Designing a minibinder against an archaeal DUF86 domain-containing protein

The chemical problem at this site on an archaeal DUF86 domain-containing protein was that its aromatic and aliphatic side chains lay among many carboxylates and a few lysines. A binder had to cover the greasy patches while leaving the charges either paired or in water.

The target sequence: MQESLNNAREELKRVNHMIYVSLKYTRTVDVLINIIGVMIDFYDFVMEALLKQAVEKELIDEKPVSPRERGELIKKLFEDEIINDNIDLYFLLRKLSKSNPEREQEYRRHVTMISYIDNQKELVNIDIISEYYAFQKEFLVYVSSMLLQTENN

The starting 70-residue minibinder: GLSAEERERRADIRMQIDVLQSFLAIFQRHLEKAKEKMTDEEERDEIVELLEQIIADIKEEIRELEEQLQ

Predicted starting complex, target first:
């Protein structure tokens, strides 16, 4: 559980570096795609911590194999709006990572990744990916607090 | 009248404002939930401070985009 949260924290440091250093010097859709990949890794570690606690508390026997099953199980077990909104972002990030995006304004401040998810246009630019990062900062603080509280109470 | 290029630029800006307003609404709900649910004062204050900064940054970004429509 704590090892998983430490790994998540390390991935979030990588996200920060890629947004504020790498993307500043190389404004490409490839960098945006790479950031999304690290964001997915962050969520995988946080979800691992949540599911390990659920196994320890005997709420489930073992964690599911597929990412979709893991996300849906977490929503069912915790019934928490902050967790649910982050799991929804996790699902979106995974769909974006598998998309074949269009690329606009590479090497410029307004570099944009454009994907169509479920017939809806999804844009990822520097500002939007910074909001995804804000979600992840909140989530790490929230889950860390929640899991430590259950250990002490 | 506005050119087709200018109308497209304005539409793109409006789309980004709509996305940011959606994020803003979510973070505002999270802020209210943290204030209601969390009992440990230090942990609650940490996440409240983080959320208030996130909300302020989004509001400023929206204002800047709205100025580009003027």
């Amino acid at each position: 559980m704590q090892e998983s949260l430490n790994n998540a924290r390390e991935e979030l440091k990588r996200v920060n570096h890629m947004i504020y250093v790498s993307l500043k010097y190389t404004r490409t859709v490839d960098v945006l795609i790479n950031i999304i990949g690290v964001m997915i890794d962050f969520y995988d570690f946080v979800m691992e911590a949540l599911l390990k606690q659920a196994v320890e508390k005997e709420l489930i026997d073992e964690k599911p194999v597929s990412p979709r099953e893991r996300g849906e199980l977490i929503k069912k077990l915790f019934e928490d709006e902050i967790i649910n909104d982050n799991i929804d972002l996790y699902f979106l990030l995974r769909k974006l990572s598998k998309s074949n995006p269009e690329r606009e304004q590479e090497y410029r401040r307004h570099v944009t990744m454009i994907s169509y998810i479920d017939n809806q246009k999804e844009l990822v630019n520097i500002d939007i990916i910074s909001e995804y990062y804000a979600f992840q900062k909140e989530f790490l603080v929230y889950v860390s607090s929640m899991l430590l509280q259950t250990e002490n109470n | 009248g506005l050119s087709a290029e200018e109308r497209e630029r304005r539409a793109d800006i409006r789309m980004q404002i709509d996305v940011l307003q959606s994020f803003l609404a979510i973070f505002q709900r999270h802020l209210e939930k943290a204030k209601e649910k969390m009992t440990d004062e230090e942990e609650r204050d940490e996440i409240v401070e983080l959320l208030e900064q996130i909300i302020a940054d989004i509001k400023e970004e929206i204002r800047e985009l709205e100025e580009q429509l003027q």

All structures and binding effects here were predicted by a model, so experiments might show something different. Each variant was built on and compared with the best design so far, called the template. Mutations were always in the binder, which met the target through two helices and a loop.

Glu46Lys, in helix 2, made predicted binding much weaker. Glu46 had rested against target Val141, whereas the lysine variant could not be placed reliably on the target. That nonpolar contact did not explain why reversing the charge cost so much.

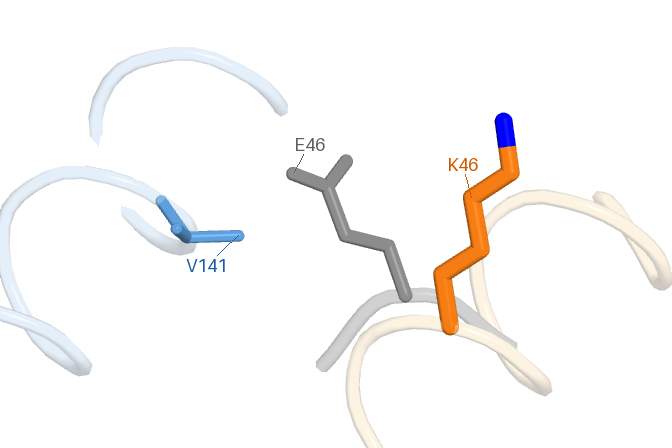
Glu46Lys near target Val141, with the old side chain gray, the new one orange and the target residue blue. Only one of the repeated predictions is pictured each time, with dashes for its possible hydrogen bonds; the discussion ignores those that don't recur across predictions.

Lys37Arg + Leu50Lys was strongly disfavored by the calculation. Lys37, in helix 1, had only grazed target Asp80, while Leu50, in helix 2, had lain against target Lys137. Repulsion between the new lysine and Lys137 was plausible, but no dependable binding arrangement emerged, and neither mutation was tested alone.

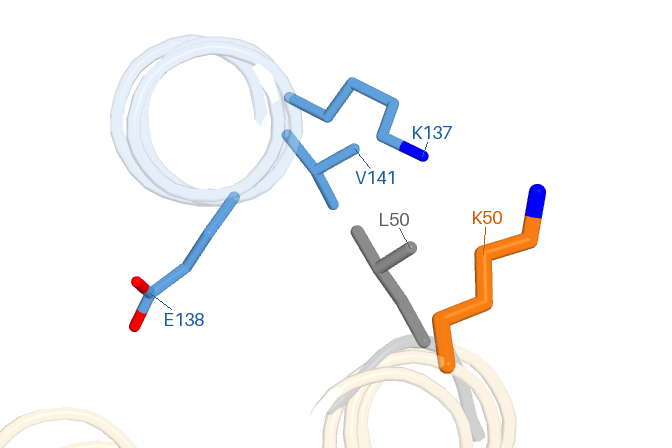
Leu50Lys with target Lys137, Glu138 and Val141.

For Glu43Thr, in helix 2, the predicted effect was positive, and this variant became the template. Glutamate had hydrogen-bonded to target Ser145 and Gln149; threonine gave up both bonds but stayed against Ser145. Elsewhere, binder Lys33 gained a salt bridge to target Asp80. Perhaps those hydrogen bonds had not repaid the cost of partly removing a carboxylate from water.

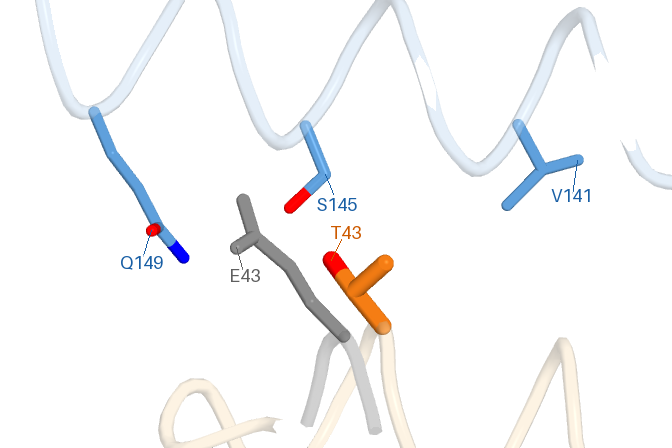
Glu43Thr with target Val141, Ser145 and Gln149.

With Leu50His, the modelled interaction got far weaker. Leucine had contacted target Lys137 and Glu138. Histidine kept Lys137, left Glu138 and hydrogen-bonded to the backbone of target Ala134, while binder Thr43 lost contact with target Ser145. These changes did not clearly account for so large a drop.

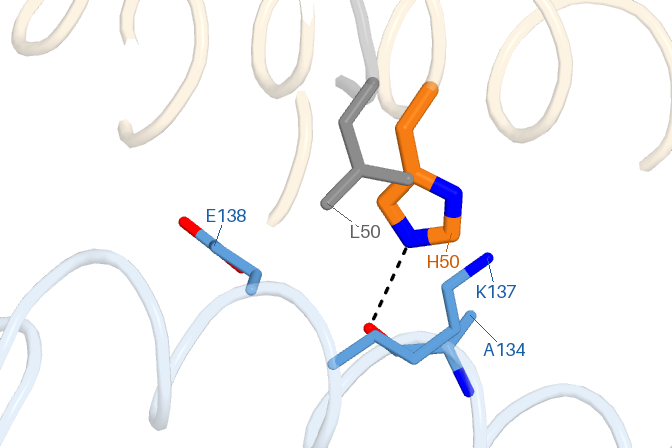
Leu50His with target Ala134, Lys137 and Glu138.

Met15Gln + Lys33Ile, both in helix 1, gave stronger predicted binding and were carried forward. Met15 had touched target Lys121 and Leu123, and glutamine kept Leu123. Ile33 gave up the lysine's salt bridge to target Asp80 and hydrogen bond to target Tyr142, but stayed against target Ile82 and added Glu81. A branched hydrocarbon may have suited Ile82 better, although neither mutation could be credited separately.

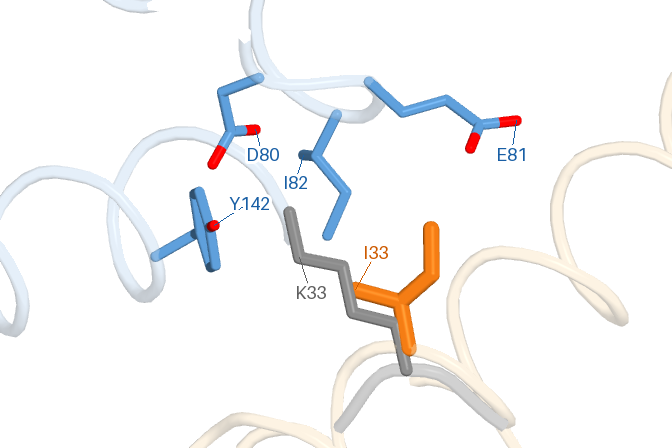
Lys33Ile with target Asp80, Glu81, Ile82 and Tyr142.

Leu50His, tried on this new template, left predicted binding about the same. Here leucine had touched only target Lys137. Histidine kept that contact, again bonded to the backbone of target Ala134, and this time also reached target Glu138. The cost of the same mutation thus depended on its background. Leu50 stayed in the template.

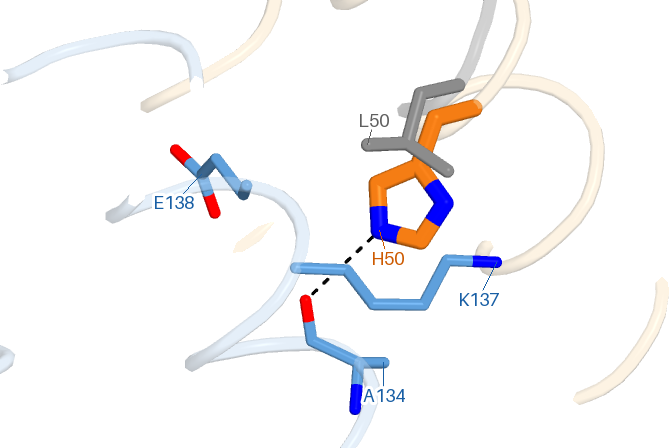
Leu50His beside target Ala134, Lys137 and Glu138.

Arg29Leu + His30Arg, in helix 1, had a large negative predicted effect. Arg29 had formed salt bridges with target Glu81 and Asp85, while leucine found no lasting partner. Arg30 replaced the histidine's hydrogen bonds to target Asp85 and Glu138 with salt bridges, but binder Ile33 came away from target Glu81 and Ile82. Moving the positive charge one position along apparently could not make up for the lost contacts.

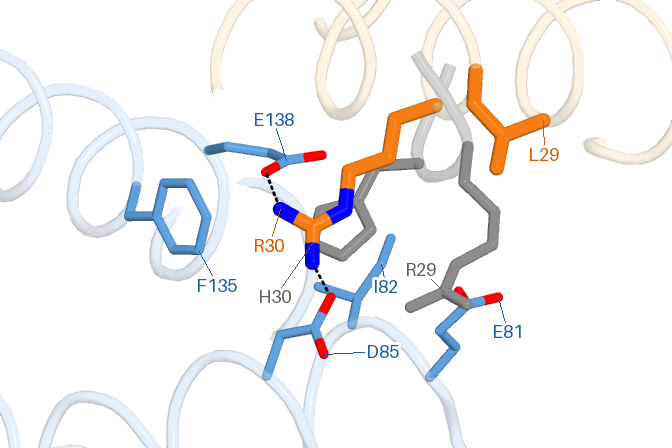
Arg29Leu + His30Arg with target Glu81, Ile82, Asp85, Phe135 and Glu138.

Leu50Asp weakened the modelled interaction greatly. The contact with target Lys137 disappeared, and the new carboxylate sat next to that of target Glu138. Binder His30 also lost its hydrogen bond to Glu138, suggesting that the repulsion disturbed a partner shared by both binder helices.

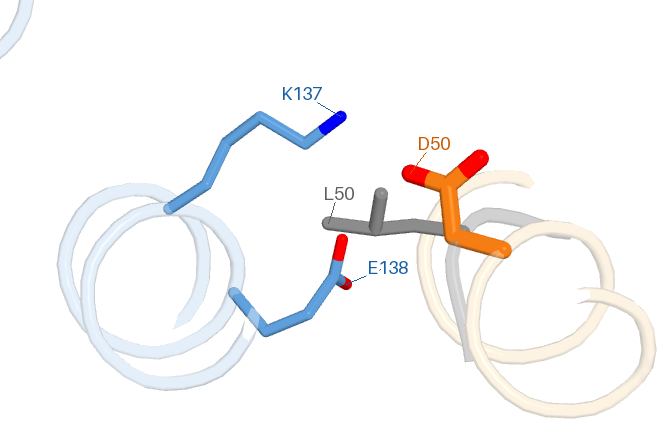
Leu50Asp with target Lys137 and Glu138.

Ile26Leu, in helix 1, was essentially neutral in the calculation and was not kept. Both isomers leaned on target Phe135, whose ring seemed to accept either branching pattern.

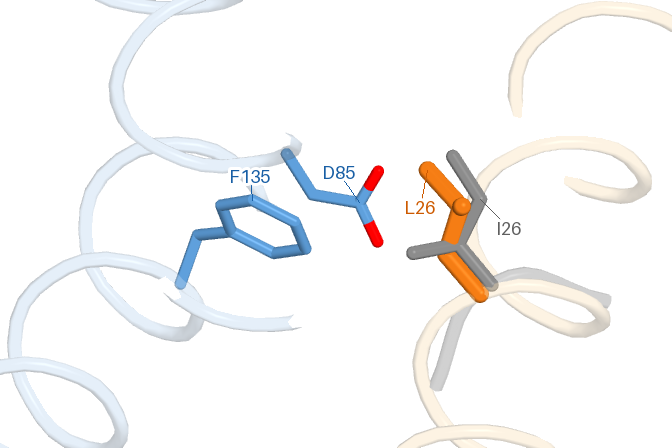
Ile26Leu with target Asp85 and Phe135.

After Thr43Asn, predicted binding was much weaker. Threonine had sat against target Ser145, which asparagine only brushed. The binder shifted, losing the hydrogen bond from its Gln16 to target Asn125, the contact of its Val19 with target Ile128, and the salt bridge from its Arg29 to target Glu81. Threonine's advantage therefore probably involved its compact, branched shape as well as any benefit from being uncharged.

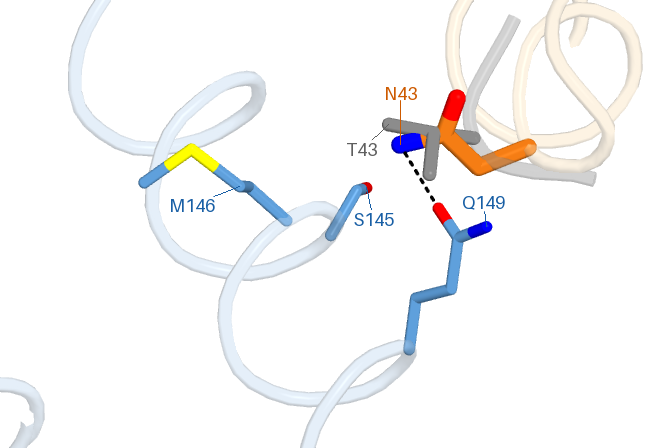
Thr43Asn with target Ser145, Met146 and Gln149.

Ile54Val, in helix 2, was favored by the calculation and joined the template. Valine, shorter by a methyl group, kept the isoleucine's contact with target Ala134, while binder Ile47 lost touch with target Glu138. The smaller residue may have fitted more comfortably, but the contacts offered no clear explanation.

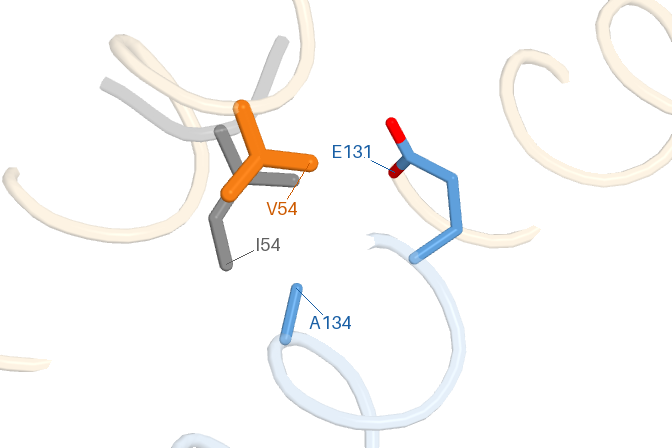
Ile54Val with target Glu131 and Ala134.

For Arg29Ile, the predicted effect was strongly negative. Arginine had lain along target Glu81 and paired with its charge; with isoleucine, the model found no trustworthy placement for the binder. Losing the salt bridge was a likely cause, though the branched side chain might also have fitted poorly.

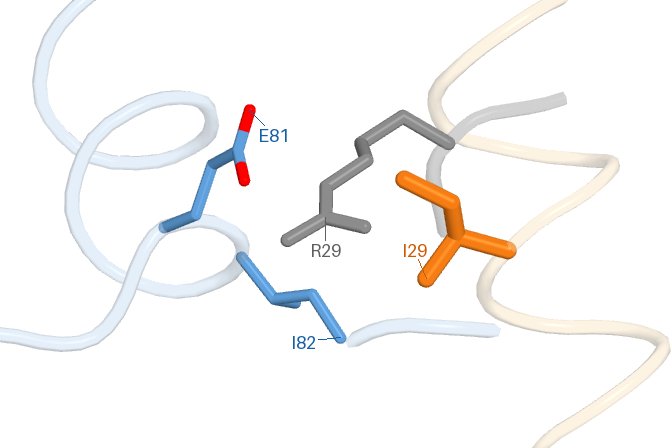
Arg29Ile with target Glu81 and Ile82.

Arg29Ala made the modelled interaction far weaker and left the binding arrangement uncertain. Alanine is small and readily forms helices, so crowding was an unlikely explanation. Together with the leucine and isoleucine variants, this pointed to a need for arginine's reach and charge opposite target Glu81.

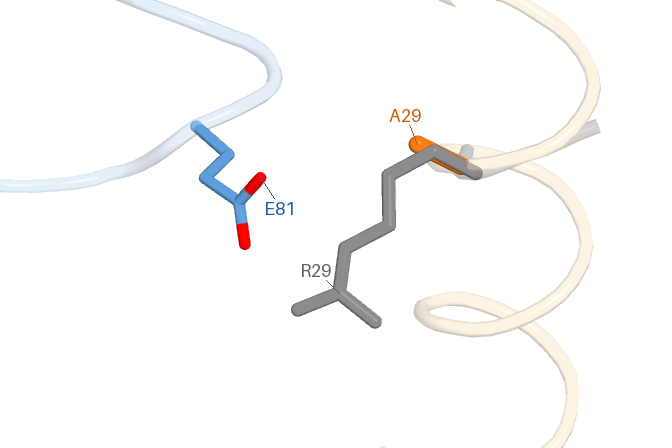
Arg29Ala with target Glu81.

Met38Trp + Ile47Glu was disfavored by the calculation. In the loop, Met38 had touched target Tyr142, and tryptophan extended this to Ser145, Met146 and Gln149. In helix 2, Ile47 had covered target Val141 and Tyr142, whereas glutamate lost both and sat near the like charge of target Glu138. That penalty may have outweighed the tryptophan's wider coverage, but the two effects were not separated.

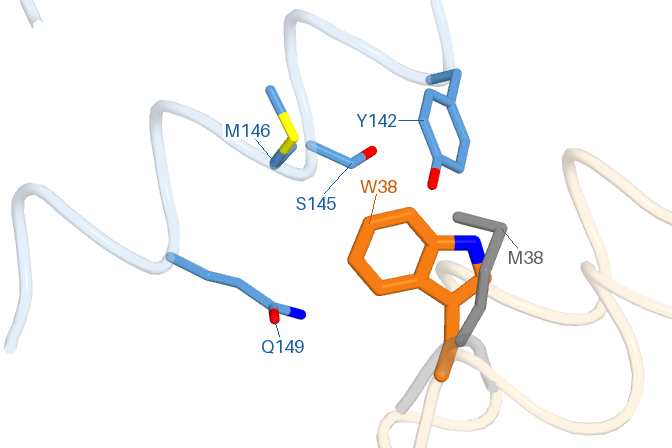
Met38Trp with target Tyr142, Ser145, Met146 and Gln149.

With Ile58Lys, in helix 2, predicted binding was weaker. Lysine kept the isoleucine's contact with target Glu131 and added a salt bridge to it, while binder Gln15 lost contact with target Leu123. An ion pair has to pay for displacing water and restraining a flexible side chain, and this one may not have done so.

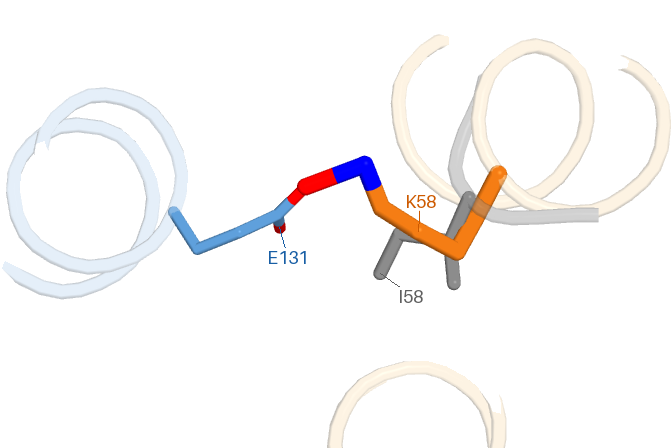
Ile58Lys with target Glu131.

Leu50Arg had a large negative predicted effect. Leucine had nestled against target Lys137 and Glu138, but arginine held no consistent contact with the target. Since variants with either charge here fared badly, leucine was probably using the hydrocarbon stems of those two residues.

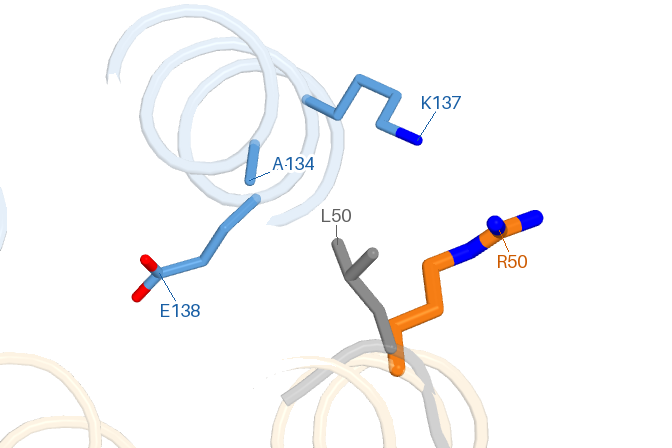
Leu50Arg with target Ala134, Lys137 and Glu138.

The best design overall carried Met15Gln + Lys33Ile + Glu43Thr + Ile54Val. Its predicted binding was much stronger than that of the starting design, and its interface was modelled with confidence.

Its sequence: GLSAEERERRADIRQQIDVLQSFLAIFQRHLEIAKEKMTDEETRDEIVELLEQVIADIKEEIRELEEQLQ

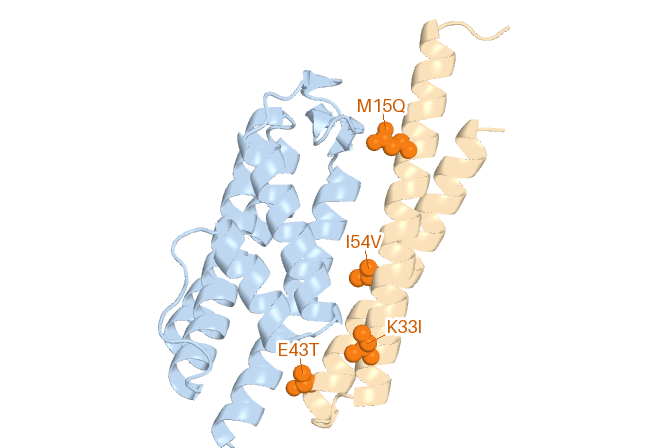
The whole final complex, with the target pale blue, the binder pale orange and the side chains that differ from the start as orange spheres.

Against this target, the predictions favored a binder with a nonpolar centre and a few precisely placed polar groups. Binder Phe23, Ile26 and Phe27 surrounded target Phe135, and binder Ile47 covered target Val141 and Tyr142. Leucine served equally well at 26, and the phenylalanines were never varied. Among the polar groups, the best-supported preference was arginine at 29, facing target Glu81, with the neighbouring binder His30 bridging target Asp85 and Glu138.

Elsewhere on the binder, the calculation favored threonine at 43, glutamate over lysine at 46, leucine at 50, valine at 54 and isoleucine over lysine at 58, along with Gln15 and Ile33 as a pair. It disfavored removing Arg29, placing either charge at 50 and putting asparagine at 43, and it tolerated histidine at 50 in only one of two backgrounds. Despite the acidic surface, an added salt bridge was no guarantee of stronger predicted binding.